The target was a STAS domain-containing protein from Anaerolineae, possibly a single domain of it: MSVTVERLEGEPILIATMRGYITYADVREVYRLSKALITVQDNKIYRITDVWQADSSFTEMLKVIQRATQEVAASTEDTRIQVVFVGAHSWIQFFRNTMQNRGIDIAVFTDMDKALQAVHLMIANDRETG

The starting binder was a nanobody, numbered here sequentially rather than by an antibody scheme: QVQLQESGGGLVQAGGSLRLSCAASGSISYINATGWYRQAPGKQRELLASITGLDNIKYADSVKDRFTISRDNAKNTVYLQINSLKPEDTAVYYCNSRIYSRETLLADYWGQGTQVTVSS

Predicted starting complex, target first:
């Protein structure tokens, strides 16, 4: 099982990569690593989480959702962070749908280059309206 | 199997100009950032300029008025225009690109370098 989070140089984009079976503990590691890469100067951060080489379950995603209300910083409920997934598993869609019911939009793409293109458009749009 | 190749170095007289190119090839999903570096004999490699995929550009103070970095996304190529060259600019010039690919994920790559020699 491995989790990495890296910040793209000079951009408000984090790439999280998860491999193996994902538990809530692994998701907490993503949050911890993300928090270390975000500063008080960051108004908006986009986290692309690549899970193509990972698997999980609806049960583990329920744990993530339940416990995220207790640990908001760098979680999907952190309003500074826009979360994007790369992958195709049904548990991703379950997580996305559940978070959308909480008013949190999460985009899902099947490949990284499309996810990055979409994030770049979001960044460009924010700068024009900001 | 991402590869970077520098070109455009050579011998030039003081006051002259060169344009260096850093071309990336292979399975590339995204070039996050490219930096140009130089290393003179007996000295540490120094960062001269960098550019990101969102066109955030930075220059070292020592070169900011003489060097210009740019990119061409269609060619996966980053350029460094080096003007008003001085003998002190003599070095091997390297590019480093931080590139996402499906095979290696996010990784740093270095080219082999291109020699710039400035004669007085």
């Amino acid at each position: 099982m491995s989790v990495t989070v890296e910040r793209l140089e000079g951009e408000p984009i984090l790439i999280a990569t998860m491999r193996g079976y994902i538990t809530y503990a692994d998701v907490r590691e993503v949050y911890r690593l993300s928090k270390a890469l975000i500063t008080v100067q960051d108004n908006k951060i986009y986290r692309i989480t690549d899970v193509w080489q990972a698997d999980s379950s609806f049960t583990e995603m329920l744990k993530v959702i339940q416990r995220a209300t207790q640990e908001v910083a760098a979680s999907t409920e952190d309003t500074r962070i826009q979360v994007v997934f790369v992958g195709a598993h049904s548990w991703i869609q379950f997580f996305r749908n559940t978070m959308q019911n909480r008013g949190i939009d999460i985009a899902v793409f099947t490949d990284m280059d499309k996810a990055l293109q979409a994030v770049h458009l979001m960044i460009a749009n924010d700068r024009e309206t900001g | 199997q991402v590869q970077l190749q520098e070109s455009g170095g050579g011998l030039v007289q003081a006051g002259g100009s060169l344009r260096l190119s850093c071309a990336a090839s292979g399975s590339i999903s995204y070039i996050n950032a490219t930096g140009w570096y130089r290393q003179a004999p007996g000295k540490q490699r120094e960062l001269l300029a960098s550019i990101t995929g969102l066109d955030n550009i930075k220059y070292a103070d020592s070169v900011k008025d003489r060097f210009t970095i740019s990119r061409d996304n269609a060619k996966n190529t980053v350029y460094l225009q080096i003007n008003s060259l001085k003998p002190e600019d003599t070095a091997v010039y390297y590019c480093n690109s931080r590139i996402y690919s499906r095979e290696t994920l996010l990784a740093d790559y270095w080219g082999q370098g291109t020699q710039v020699t400035v004669s007085s």

The site on the target comprised a loop from Leu8 to Glu11, strands bearing Glu6, Ile15, Thr17 and Asp50, and a helical surface bearing Met112, Leu116 and His120. It mixed hydrophobic side chains with acidic ones. The nanobody's CDR1 and CDR2 met the loop and helix, while CDR3 lay mainly along the strands.

All structures and binding effects described here came from computer models, not from measurements. Each round mutated the best design so far, called the template, and was judged against it.

## Round 1: Positions 53 and 102

Gly53 to Met in CDR2, together with Arg102 to Lys in CDR3, was predicted to bind far worse. The backbone of Gly53 had hydrogen-bonded to target Glu11, and Arg102 had only grazed target Trp52. The variant could not be placed reliably. Methionine may have crowded the CDR2 turn, but the two effects could not be separated.

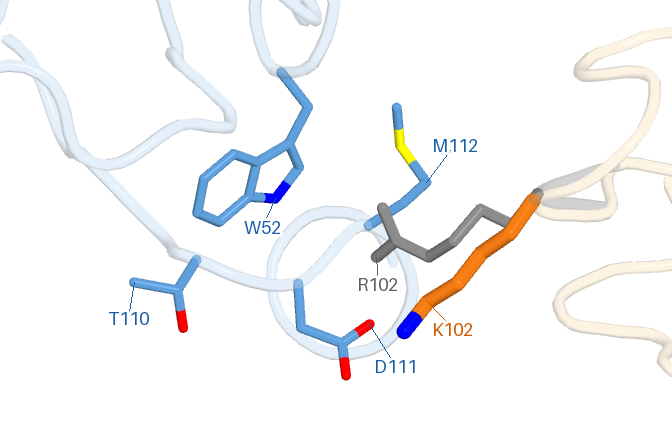
Arg102 to Lys near target Trp52 and Met112, with the old side chain in gray, the new one in orange and target residues in blue. In every panel, a dashed line is a polar contact in that particular model; the description keeps to bonds found in a majority of the models.

## Round 2: Position 30

Tyr30 to Phe in CDR1 was predicted to bind better, and became the template. Losing the hydroxyl removed hydrogen bonds to target Glu11 and His120. The ring kept target Leu8 and Leu116 and now reached Ile15 and Met112, a greasy patch that plausibly suited it. CDR3 also gained contacts with target Thr4, Glu6 and Thr17, which may have contributed.

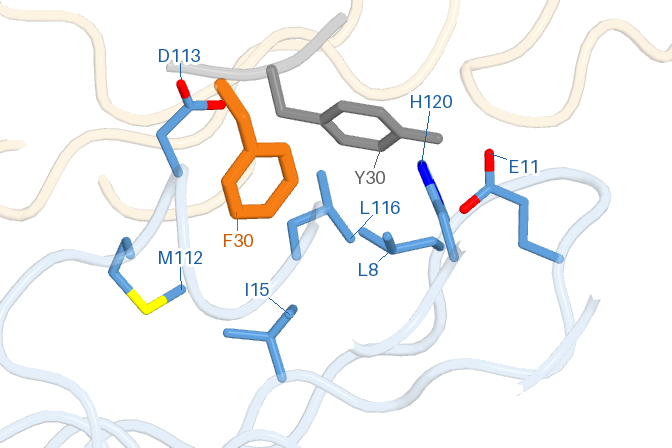
Tyr30 to Phe among target Leu8, Glu11, Ile15, Met112, Leu116 and His120.

## Round 3: Position 32

The calculation strongly disfavored Asn32 to Leu in CDR1. Asparagine had rested against target Leu8 and Glu9 and hydrogen-bonded to the Glu9 backbone. Leucine is similar in size but cannot make that side-chain bond, which may explain why no dependable binding arrangement emerged.

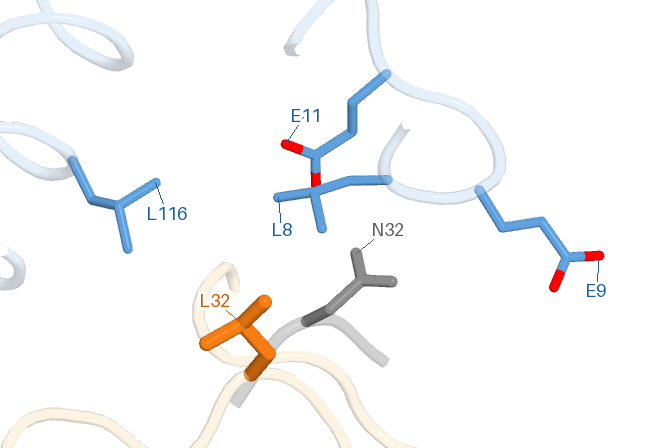
Asn32 to Leu beside target Leu8, Glu9 and Glu11.

## Round 4: Position 30

Phe30 to Met was predicted to destabilize the complex greatly. The ring had nestled among target Leu8, Ile15, Met112 and Leu116, whereas the variant's position was uncertain. Methionine is hydrophobic too, so the patch seemed to need the breadth and rigidity of an aromatic ring.

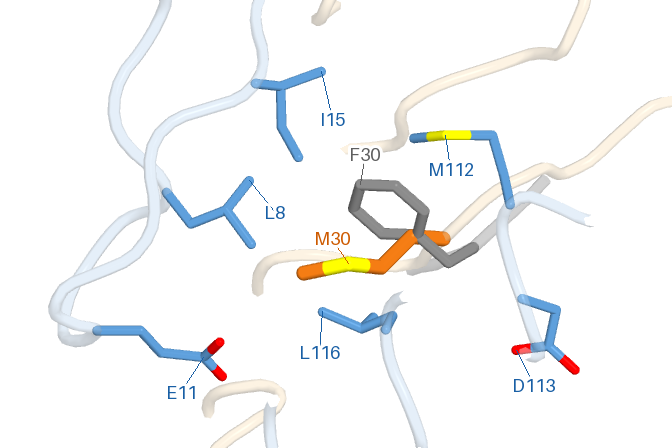
Phe30 to Met, overlaid on the template's pose, near target Leu8, Ile15, Met112 and Leu116.

## Round 5: Positions 30 and 101

Phe30 to Tyr, with Ser101 to Asn in CDR3, was favored by the calculation, and both were carried forward. Tyr30 recovered its hydrogen bonds to target Glu11 and His120. Binder Arg98 gained a salt bridge to target Glu9 and binder Glu103 a hydrogen bond to target Gln53, while Tyr100 lost its bonds to target Thr17 and Asp50.

This design differed from the start only at position 101, which pointed to Asn101 as the useful change. Neither serine nor asparagine touched the target steadily, so any effect was presumably indirect, perhaps through the shape of CDR3.

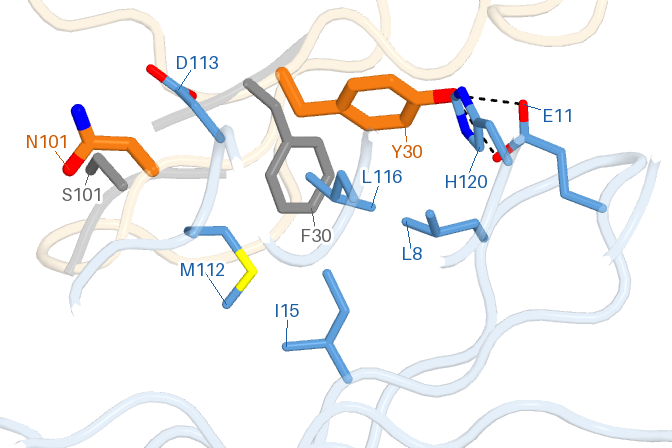
Phe30 to Tyr and Ser101 to Asn, with target Leu8, Glu11, Leu116 and His120.

## Round 6: Position 98

With Arg98 to Tyr in CDR3, the nanobody was predicted to bind much worse. Arginine had formed a salt bridge with target Glu9, and its replacement left no trustworthy model of the complex. A neutral ring was probably a poor substitute for positive charge beside this acidic loop.

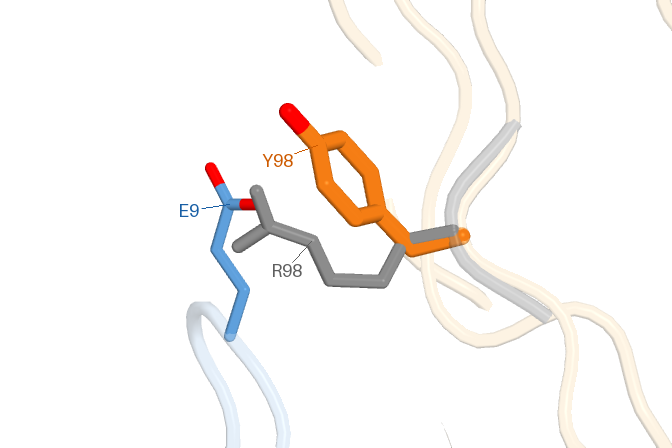
Arg98 to Tyr, overlaid on the template's pose, beside target Glu9.

## Round 7: Positions 29 and 33

Ser29 to Tyr and Ala33 to Pro, both in CDR1, were heavily disfavored by the calculation. Serine had only brushed target Asp113, and alanine had lain against target Glu9. The variant found no convincing fit. Added bulk or proline's restricted backbone could have disturbed CDR1, but this round could not distinguish them.

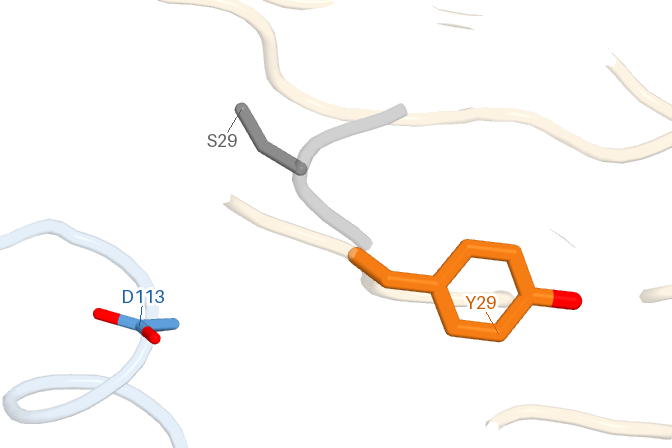
Ser29 to Tyr near target Asp113.

## Round 8: Position 29

Ser29 to Tyr alone was predicted to bind worse. The ring leaned on target Met112 and binder Tyr100 regained its hydrogen bond to target Asp50, but binder Glu103 lost its bond to target Gln53. These contacts did not clearly explain the decline. The milder penalty suggested that Pro33 had added to the harm in round 7.

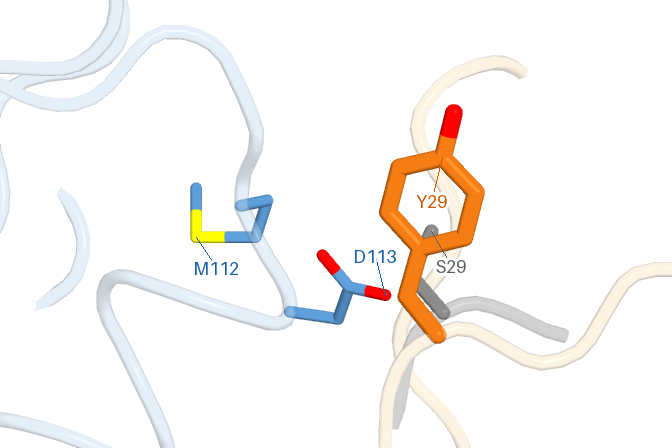
Ser29 to Tyr beside target Met112 and Asp113.

## Round 9: Positions 53 and 100

Combining Gly53 to Thr with Tyr100 to Ile in CDR3 was predicted to destabilize the complex severely. Glycine's backbone had bonded to target Glu11, and the tyrosine had covered target Ile15 and Met112. No reliable placement remained. Threonine may have strained CDR2, or the shorter isoleucine may have left the patch exposed; neither was tested alone.

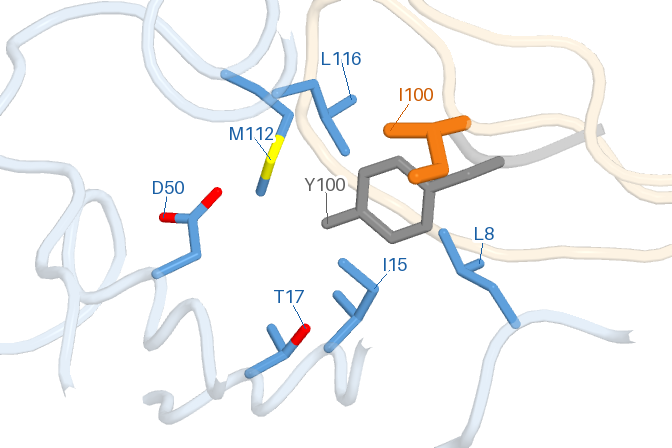
Tyr100 to Ile near target Ile15, Thr17, Asp50 and Met112.

## Round 10: Position 32

Asn32 to Leu, now on the template carrying Tyr30 and Asn101, was again predicted to bind far worse. Asparagine had still been hydrogen-bonded to the backbone of target Glu9, and the leucine variant was again hard to position. The repeat suggested a need for a polar side chain here with either ring at position 30.

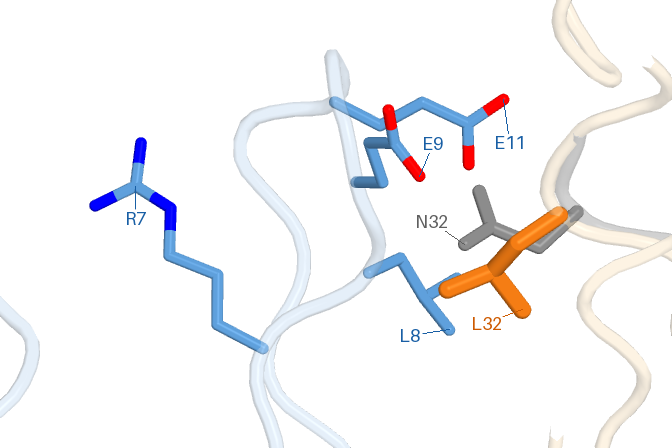
Asn32 to Leu, overlaid on the template's pose, along target Arg7, Leu8, Glu9 and Glu11.

## Round 11: Positions 32 and 106

The calculation strongly disfavored Asn32 to Val paired with Leu106 to Gln in CDR3. Valine still touched target Leu8 and Glu9 but lost the hydrogen bond to the Glu9 backbone. Glutamine kept leucine's contacts with target Glu6 and Leu8, and added hydrogen bonds to Glu6 and the Arg7 backbone. Extra bonds thus did not guarantee a better prediction. The leucine results made Val32 the likelier cause, though it was not isolated.

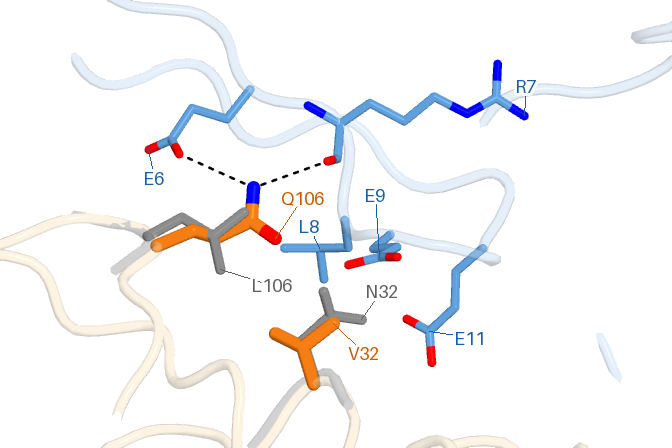
Leu106 to Gln and Asn32 to Val along target Glu6, Arg7, Leu8 and Glu9.

## Round 12: Position 102

Arg102 to Ala was predicted to bind much worse. Although peripheral at the start, this arginine now formed a salt bridge with target Asp50, lay against target Trp52 and Gln53, and bonded through its backbone to target Arg19. The alanine variant had no well-defined placement, probably because it lacked both charge and reach.

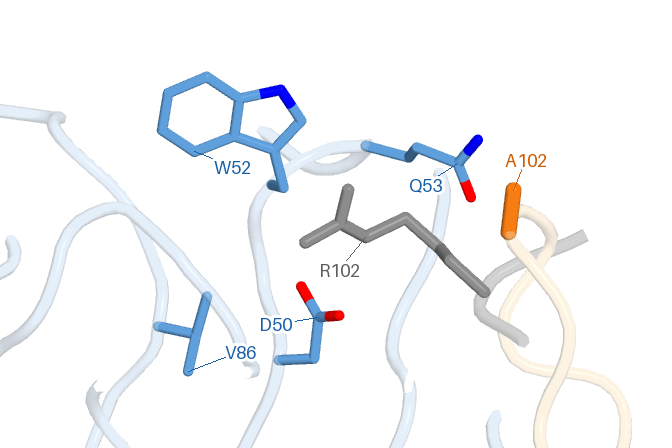
Arg102 to Ala, overlaid on the template's pose, near target Asp50, Trp52 and Gln53.

## Round 13: Position 52

Thr52 to Val in CDR2 was predicted to stabilize the complex, and entered the template. Both side chains rested against target Gly10, but valine has a methyl in place of the hydroxyl. Binder Gly53 and Leu54 lost their backbone bonds to target Glu11, while binder Asp55 gained a salt bridge to target Arg127. A nonpolar contact and a resettled CDR2 may have outweighed those losses.

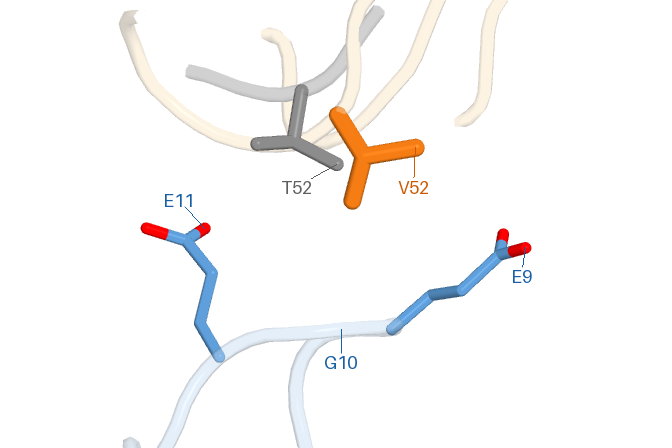
Thr52 to Val beside target Glu9, Gly10 and Glu11.

## Round 14: Position 32

Asn32 to Tyr was sharply disfavored by the calculation. Asparagine by now hydrogen-bonded to target Glu11 as well as the Glu9 backbone, while the tyrosine variant gave no credible arrangement. Tyrosine can donate a hydrogen bond, but its ring probably held the hydroxyl too far out. Like leucine and valine, it lacked the compact amide that seemed to fit this loop.

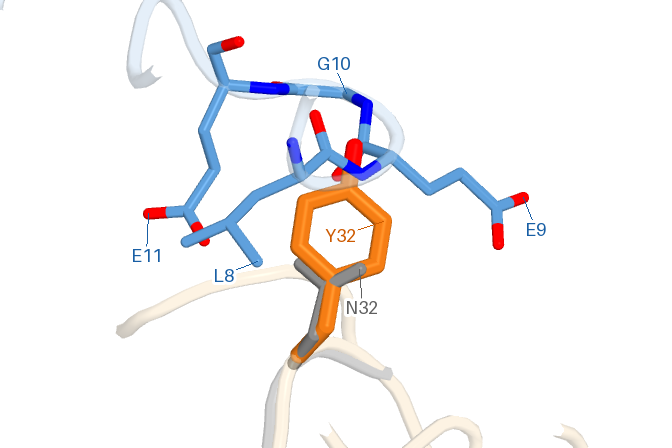
Asn32 to Tyr, overlaid on the template's pose, beside target Leu8, Glu9, Gly10 and Glu11.

## Round 15: Position 106

Leu106 to Asn left predicted binding about the same, and the template kept leucine. Asparagine preserved the backbone hydrogen bond to target Glu6 and the contact with target Leu8, although binder Leu105 drew away from target Thr4 and Glu6. A bond made by the main chain may explain this tolerance.

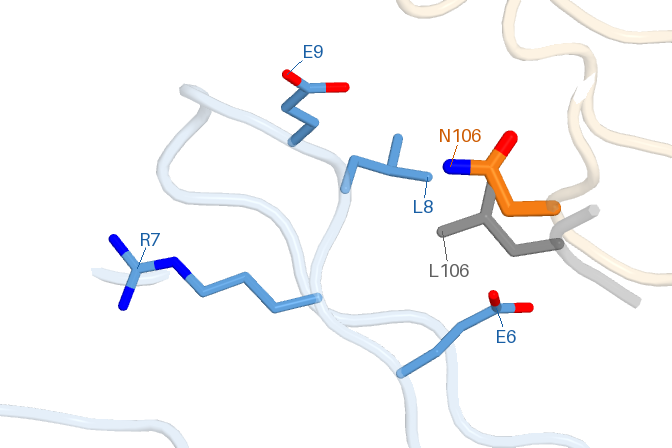
Leu106 to Asn near target Glu6, Arg7 and Leu8.

## The final design

The best design was that of round 13: QVQLQESGGGLVQAGGSLRLSCAASGSISYINATGWYRQAPGKQRELLASIVGLDNIKYADSVKDRFTISRDNAKNTVYLQINSLKPEDTAVYYCNSRIYNRETLLADYWGQGTQVTVSS

It differed from the start by Thr52 to Val and Ser101 to Asn. It was predicted to bind far better than the starting nanobody, with a confidently modelled interface.

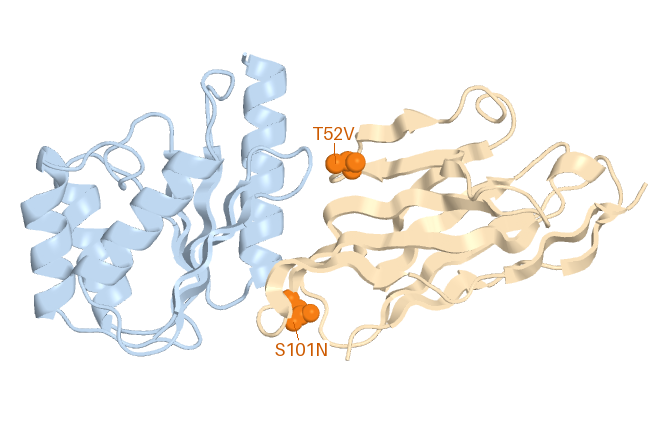
The final complex, with the target in pale blue, the binder in pale orange and the side chains that differ from the start as orange spheres.

For this target, the predictions favored an aromatic ring at binder position 30 against target Leu8 and Leu116, and a compact amide at 32 bonding to the target's Glu9 backbone. They favored arginine at 98 and 102, opposite target Glu9 and Asp50. Valine at 52 suited target Gly10, and asparagine at 101 appeared to help indirectly. Binder Tyr100 covered target Ile15 and Met112, though its contribution was never isolated, while position 106 accepted either leucine or asparagine.

The calculations argued against methionine at 30, hydrophobic or bulky residues at 32, removing the charge at 98 or 102, and tyrosine at 29. Replacing Gly53 or putting proline at 33 also looked risky, although those mutations were tried only in pairs.